The target is a bacterial L,D-transpeptidase, or possibly one domain of it: MPPRVKNAILKLKTRFGLKPGDAAVVVDPELQRLYVVRDGKIESTYPVSTALKGLGNRNGSYQTPTGTHRVCQKYGKDAPIGTIFRARRDTGKIAKIYTDKTDTPKDYVITRILRLEGLEKGINKGRGIDSYRRLIYIHGTPEEGLIGTPASHGCIRMKNADVIALFDTVPVGTLVEILGQVPHLRSDL

The starting design is a 66-residue minibinder with two helices: RRRIRLLIREFDRELQEFLREMDRRWPRSGLSEEFFDREYDRALEKFLEEWDERFREFDRRYARRR

Here is the predicted structure of the unmutated complex.
Amino acid sequence: MPPRVKNAILKLKTRFGLKPGDAAVVVDPELQRLYVVRDGKIESTYPVSTALKGLGNRNGSYQTPTGTHRVCQKYGKDAPIGTIFRARRDTGKIAKIYTDKTDTPKDYVITRILRLEGLEKGINKGRGIDSYRRLIYIHGTPEEGLIGTPASHGCIRMKNADVIALFDTVPVGTLVEILGQVPHLRSDL
Amino acid sequence: RRRIRLLIREFDRELQEFLREMDRRWPRSGLSEEFFDREYDRALEKFLEEWDERFREFDRRYARRR
């Protein structure tokens, strides 16, 4: 395991109650990767896209928040690949998915949603800096060709098959560490 | 008659305004931090429920597939 991933898992064990047998998710915005880790081993690695504007925890920044989070809500179980969501609601409509480098105005939330809540008061939880209030998700995207480079407005975007696999692997309550520096981004704003 | 993009933009705008208003309200509220945070999250969920209904009404009115 990369040292930053090992350090994240140690943090989750010692400070956030990660137990033997539990999956944990580690997002590395520098590498644009998401890892599923169980019992000290990486089970899966997925390319992702995090925010174009980089890392930041402020409400309205359009940056990807850092630190310890939890999957608090999941939407889209059994929905067809490409199902469009609006305000957490399955619309019954299917997006076209682009595998080339097309950048489209149709950056919908599609396929699956894993909603995150911050667990670190004063960092990603609380007034002005709250990941839950910001509606930060891990979700599918019609812009699969952009996955692997920063492209979102704060959320963590995944290829549609990958987000289905993640959704099926991790229950509500799963700890998610988004790698970054503390208290880095409050002072940037 | 496709106004879904306008409705999505309105949602985003109102969400950002809701967050700004609640953040501004804290210093003047007189409430403890814990109580204010519960009220904030409760109000947010109510805001989201109201918008879920607005999207549902839009879908019923225009009977769309997307």

The site consists mostly of loops and is rich in positive charge. One stretch of the target presents Arg86, Ala87, Arg88 and Arg89, and another presents Tyr132, Arg133, Arg134 and Leu135, with Lys93, Arg115, Lys121 and Arg127 adding further basic groups. An arginine offers a partner both a charged tip for salt bridges and a hydrocarbon stem for packing. All structures and outcomes here are model predictions, untested by experiment. Each candidate is made from, and compared with, the reference: the best design so far, initially the starting one.

The first candidate, Ile8Glu/Arg9Gln/Pro27Ala/Leu44Phe, is predicted to diminish binding. In the reference, binder Pro27 rests against target Arg127 and binder Leu44 against target Arg133, while Ile8 and Arg9 make no lasting contact with the target. The candidate cannot be placed reliably, so its contacts are unknown. An aromatic ring may be too bulky at position 44, but any of the substitutions could be responsible.

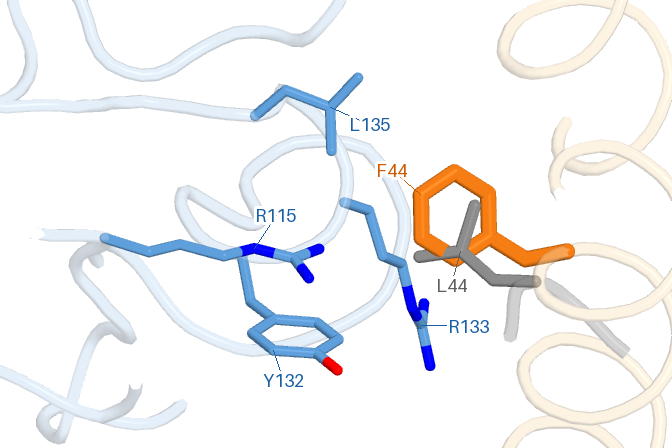
Leu44Phe, with the old side chain in gray, the new one in orange, and target Arg115, Tyr132, Arg133 and Leu135 in blue. Only one of the repeated predictions is pictured each time, with dashes for its possible hydrogen bonds; only those that persist from model to model count as bonds in the text.

Asp52Glu is predicted to boost binding and becomes the reference. On the binder's second helix, the aspartate only grazes target Ala87, Arg88 and Arg89. Glutamate forms a salt bridge with Arg88 and packs against the other two, and binder Leu19 also gains contact with target Asn59. Since the charge is unchanged, the benefit probably comes from the reach of one extra methylene group.

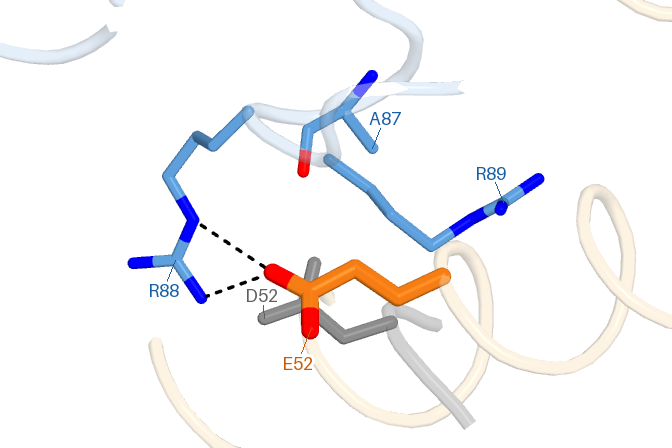
Asp52Glu beside target Ala87, Arg88 and Arg89.

For Leu15Phe/Phe36Leu/Arg56Phe, the prediction is diminished binding. The reference sets Leu15 against target Leu135 and Arg56 against target Arg89, whereas its Phe36 has no steady partner on the target. Removing Arg56 should relieve charge repulsion, so the new rings may fit poorly, or the binder's fold may need Phe36. No dependable arrangement of the complex emerges to settle the matter.

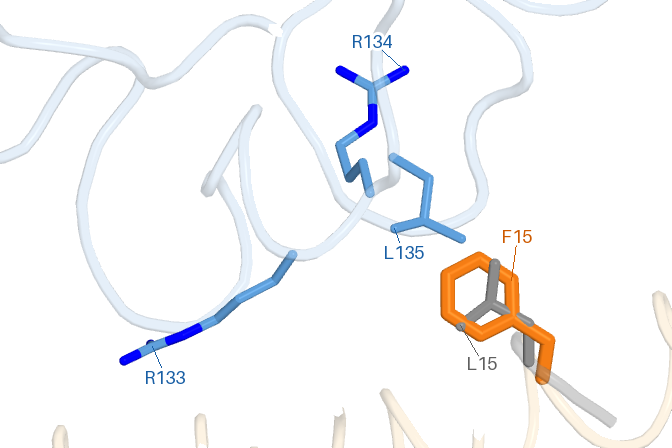
Leu15Phe near target Arg133, Arg134 and Leu135.

Trp26Asp/Glu33Trp/Arg66Thr is predicted to diminish binding greatly. It removes the binder tryptophan lying against target Arg127 and the glutamate paired with target Lys121; binder Arg66 has no stable contact to lose. The new pose is uncertain, but tryptophan cannot replace a salt bridge, which makes position 33 a plausible source of the loss.

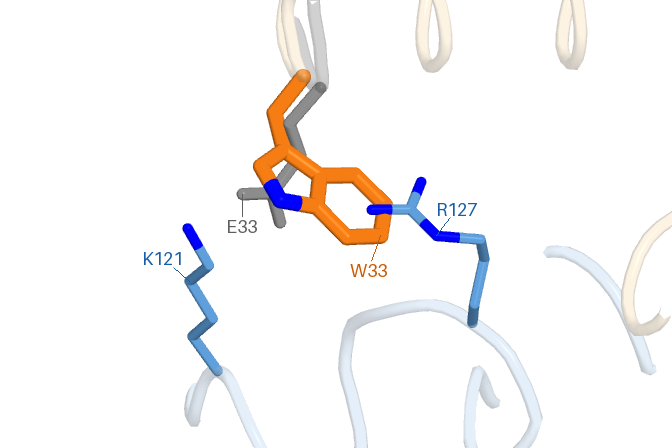
Glu33Trp, overlaid on the reference pose, with target Lys121 and Arg127.

A large boost in binding is predicted for Leu15His/Arg56Ala, and both substitutions are carried forward. On the binder's first helix, His15 keeps the leucine's contact with target Leu135, adds packing against target Arg134 and hydrogen-bonds to the backbone of target Arg133. Binder Ala56 still touches target Arg89, without bringing a positive charge beside it. The earlier phenylalanines offered neither a hydrogen-bonding ring at 15 nor a small side chain at 56. Either feature could explain the gain.

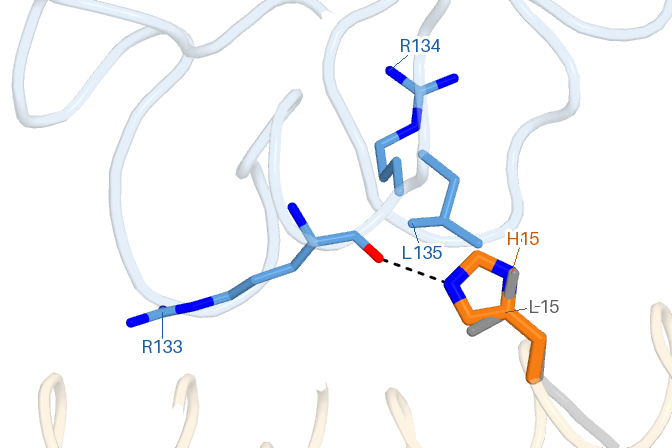
Leu15His with target Arg133, Arg134 and Leu135.

Leu44Ile/Arg65Glu/Arg66Ile is predicted to boost binding and takes over as the reference. Binder Leu44 touches target Tyr132 and Arg133, whereas isoleucine keeps only the tyrosine. The binder's previously unengaged tail now makes backbone hydrogen bonds, from Glu65 to target Lys93 and from Ile66 to target Tyr108. Elsewhere, binder Asp37 gains a backbone hydrogen bond with target Arg133, and binder Glu45 recovers links to target Arg115 and Tyr132 seen in the starting design. Shedding two arginines plausibly helps the tail approach a basic surface, though the effects cannot be separated.

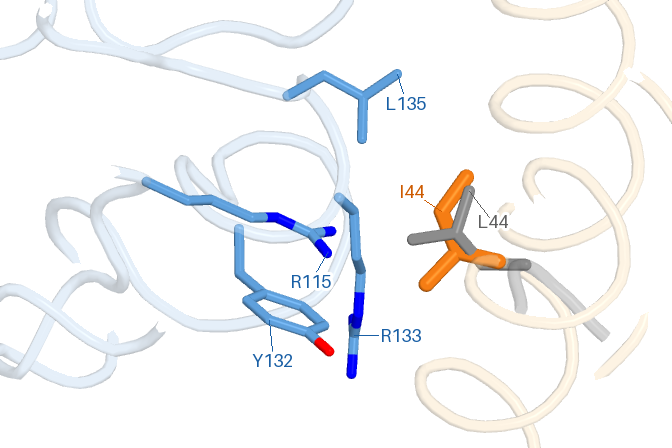
Leu44Ile among target Arg115, Tyr132, Arg133 and Leu135.

With Leu19Gly/Glu33Pro/Ile66Leu, predicted binding diminishes sharply. All three binder positions disengage: 19 from target Asn59, Arg133 and Arg134, 33 from target Lys121, and 66 from target Tyr108. The binder's Arg5, Ile8 and Gln16 also lose their respective contacts with target Pro105, Tyr108 and Tyr62. Glycine and proline both tend to destabilize helices, which may explain why the disturbance spreads.

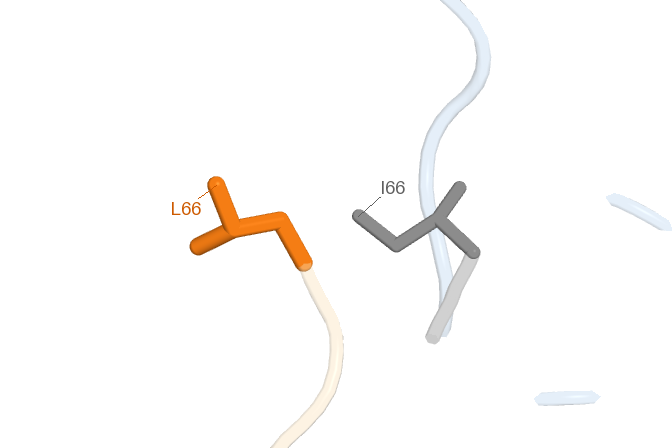
Ile66Leu, with the reference binder overlaid on the new pose and no target residue near enough to draw.

Arg1Trp/Glu45His/Phe55Val is predicted to diminish binding markedly, and yields no trustworthy pose. Binder Arg1 makes no steady contact, but Glu45 forms salt bridges with target Arg88 and Arg115 and a hydrogen bond with target Tyr132. Binder Phe55 covers target Arg86 and Ala87 and has a backbone hydrogen bond with target Arg89. A mostly neutral histidine is unlikely to hold both arginines, and valine offers less packing surface.

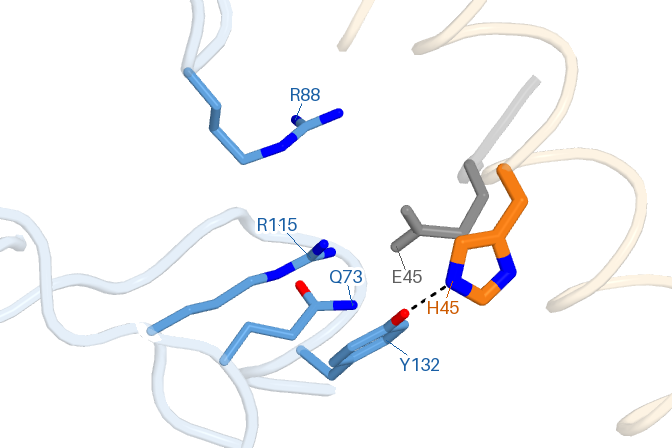
Glu45His with target Gln73, Arg88, Arg115 and Tyr132.

Phe11Trp/Leu19Ile/Tyr40Phe greatly diminishes predicted binding. Binder position 11 trades target Ala87 for Leu135, and position 19 keeps target Asn59 but loses Arg133 and Arg134. Position 40 remains against target Arg133. The lost packing at 19 suggests that side-chain shape matters even between isomers, although the larger ring at 11 or the missing hydroxyl at 40 may contribute.

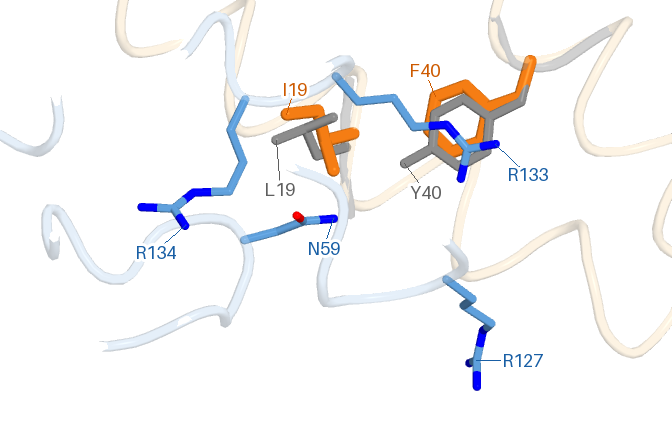
Leu19Ile and Tyr40Phe near target Asn59, Arg127, Arg133 and Arg134.

Tyr62Phe is predicted to leave binding essentially unchanged, so the reference stands. Either ring in the binder's tail only brushes target Lys93, and the hydroxyl appears to add little.

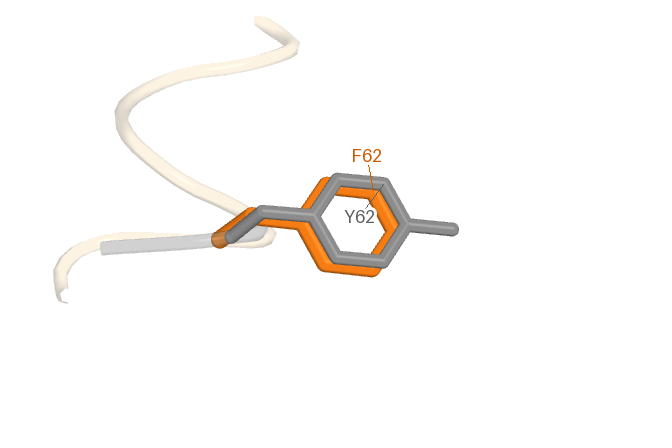
Binder substitution Tyr62Phe, with no target residue close enough to show.

Binding is predicted to diminish steeply with Asp23Leu/Phe55Ile. In the reference, binder Asp23 hydrogen-bonds to target Asn59 and the backbone of target Gly128, and rests against target Arg127. A leucine side chain cannot make those bonds, and isoleucine at 55 lacks the flat face that covers target Arg86 and Ala87. Both are plausible costs, though the candidate's placement is unresolved.

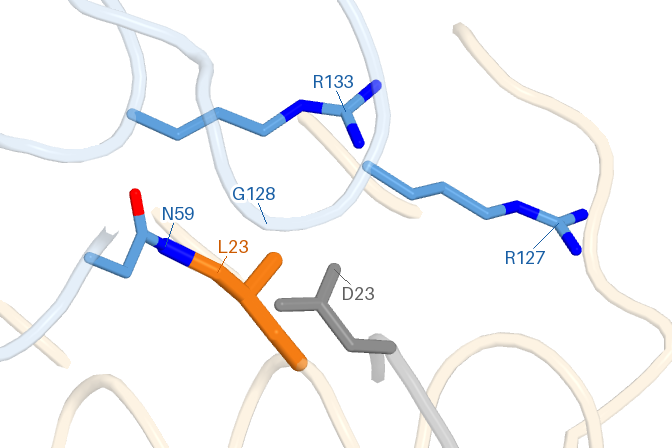
Asp23Leu beside target Asn59, Arg127, Gly128 and Arg133.

Asp23Glu/Asp41Trp is predicted to diminish binding severely, with no reliable pose. Binder Asp41 lies near the like charge of target Asp130, but it also packs against target Tyr132 and pairs with target Arg133. Tryptophan gives up that salt bridge and adds considerable bulk. Glutamate preserves the charge at 23, yet the extra length that helped at 52 may overshoot partners already within reach.

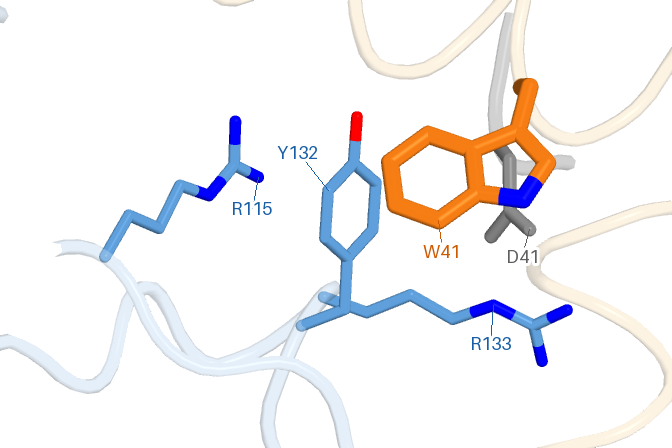
Asp41Trp, overlaid on the reference pose, with target Arg115, Tyr132 and Arg133.

For Leu19His/Glu33Tyr/Asp59Phe/Glu65Asp, predicted binding is greatly diminished. The binder gives up the acid at 59, which pairs with target Arg86, Arg89 and Lys93, and the acid at 33, which pairs with target Lys121. It also alters its hydrophobic contact at 19 and shortens the tail residue bonded to target Lys93. The new contacts cannot be assigned, but poorer charge complementarity is a likely factor.

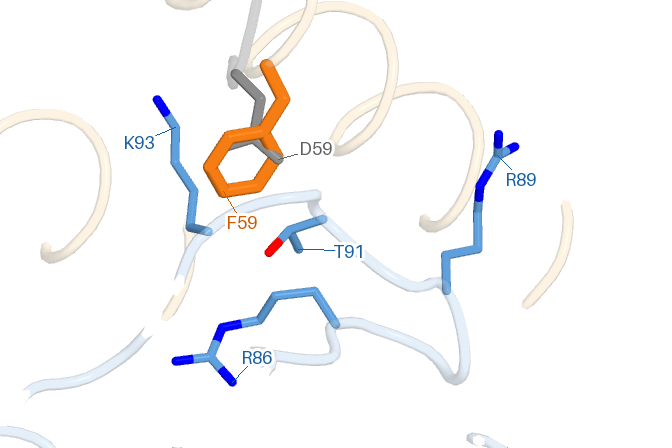
Asp59Phe with target Arg86, Arg89, Thr91 and Lys93.

Glu33Ala/Glu65Ala is predicted to diminish binding strongly. The salt bridge to target Lys121 and the backbone hydrogen bond to target Lys93 disappear, as does the bond between binder Ile66 and target Tyr108. Alanine is small and suits helices, so the loss points to the missing acids more than to crowding, without showing which matters more.

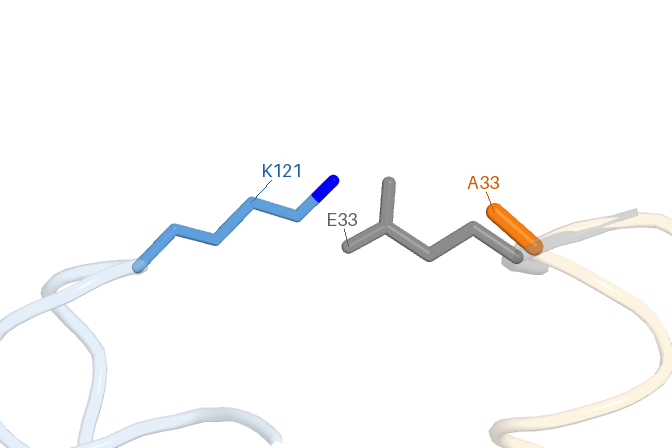
Glu33Ala beside target Lys121.

Phe11Tyr/Glu45Gln diminishes predicted binding by a wide margin and leaves the binder's position in doubt. Glutamine resembles glutamate in shape and could still hydrogen-bond to target Tyr132, but it cannot form salt bridges with target Arg88 and Arg115. Together with the histidine candidate, this suggests that position 45 needs its charge. However, a hydroxyl added to binder Phe11, which touches target Ala87, may also be costly.

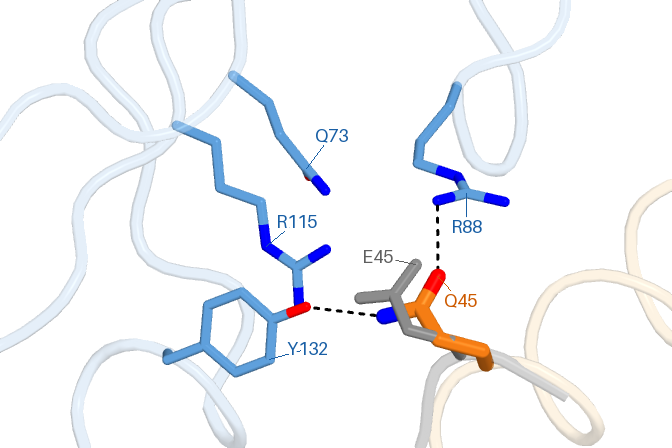
Glu45Gln among target Gln73, Arg88, Arg115 and Tyr132.

Ile8Met/Trp26Ala/Tyr40Val/Ala63Pro is predicted to boost binding and becomes the reference. The longer, flexible methionine keeps the isoleucine's contact with target Tyr108 and also reaches target Lys106. Binder Trp26 has no steady contact by this stage, and alanine there just skims target Arg127. Valine at 40 preserves packing against target Arg133, while position 63 stays at the fringe of target Lys93. Methionine supplies the clearest new contact, but its contribution is not isolated.

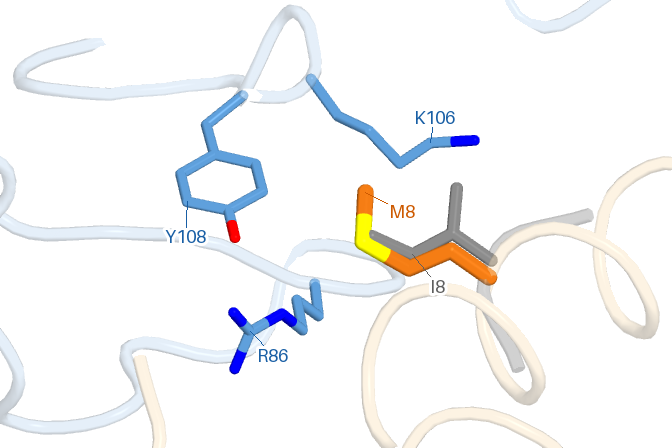
Ile8Met near target Arg86, Lys106 and Tyr108.

Ala56Ile/Glu65Leu is predicted to diminish binding. Binder position 56 still touches target Arg89, and position 65 keeps its backbone hydrogen bond with target Lys93, so the contacts do not explain the result. Added bulk at 56 or the loss of negative charge at 65 are possible causes.

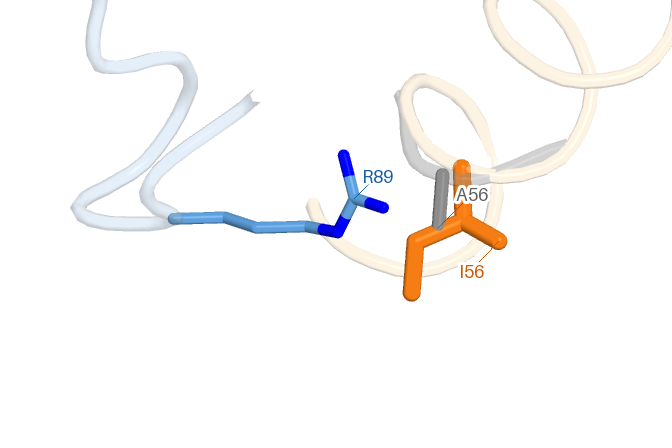
Ala56Ile beside target Arg89.

The best design overall carries Ile8Met/Leu15His/Trp26Ala/Tyr40Val/Leu44Ile/Asp52Glu/Arg56Ala/Ala63Pro/Arg65Glu/Arg66Ile. Its interface is modelled with confidence, and it is predicted to bind far better than the starting design. Its sequence is: RRRIRLLMREFDREHQEFLREMDRRAPRSGLSEEFFDREVDRAIEKFLEEWEERFAEFDRRYPREI

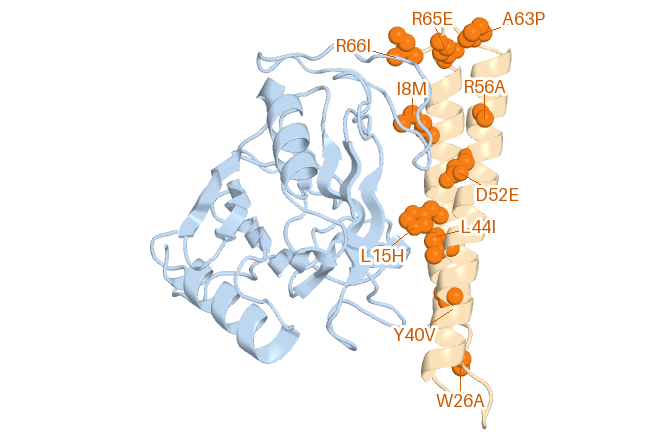
The final complex, with the target in pale blue, the binder in pale orange and side chains that differ from the start as orange spheres.

The predictions favor a binder that meets this target's basic residues with well-placed acids. Binder Glu33 pairs with target Lys121, Asp37 and Asp41 with target Arg133, Glu45 with target Arg88 and Arg115, Glu52 with target Arg88, and Asp59 with target Arg89 and Lys93. Binder Asp23 supplies hydrogen bonds to target Asn59 and Gly128, and Glu65 helps attach the tail at target Lys93. Only the preference for glutamate over aspartate at 52 rests on a lone substitution; the rest is inferred from contacts and combined changes.

Between these charges, the favored binder packs with side chains of particular shapes: a flexible methionine at 8, a hydrogen-bonding histidine at 15, leucine at 19, aliphatic residues at 44 and 48, an aromatic face at 55 and a small, neutral residue at 56. Large rings appear dispensable at 26 and 40. The predictions argue against removing the paired acids, placing arginine at 56 or at the end of the tail, introducing bulky aromatics at 33, 41, 44, 56 or 59, and putting glycine or proline at the helical contact positions 19 and 33.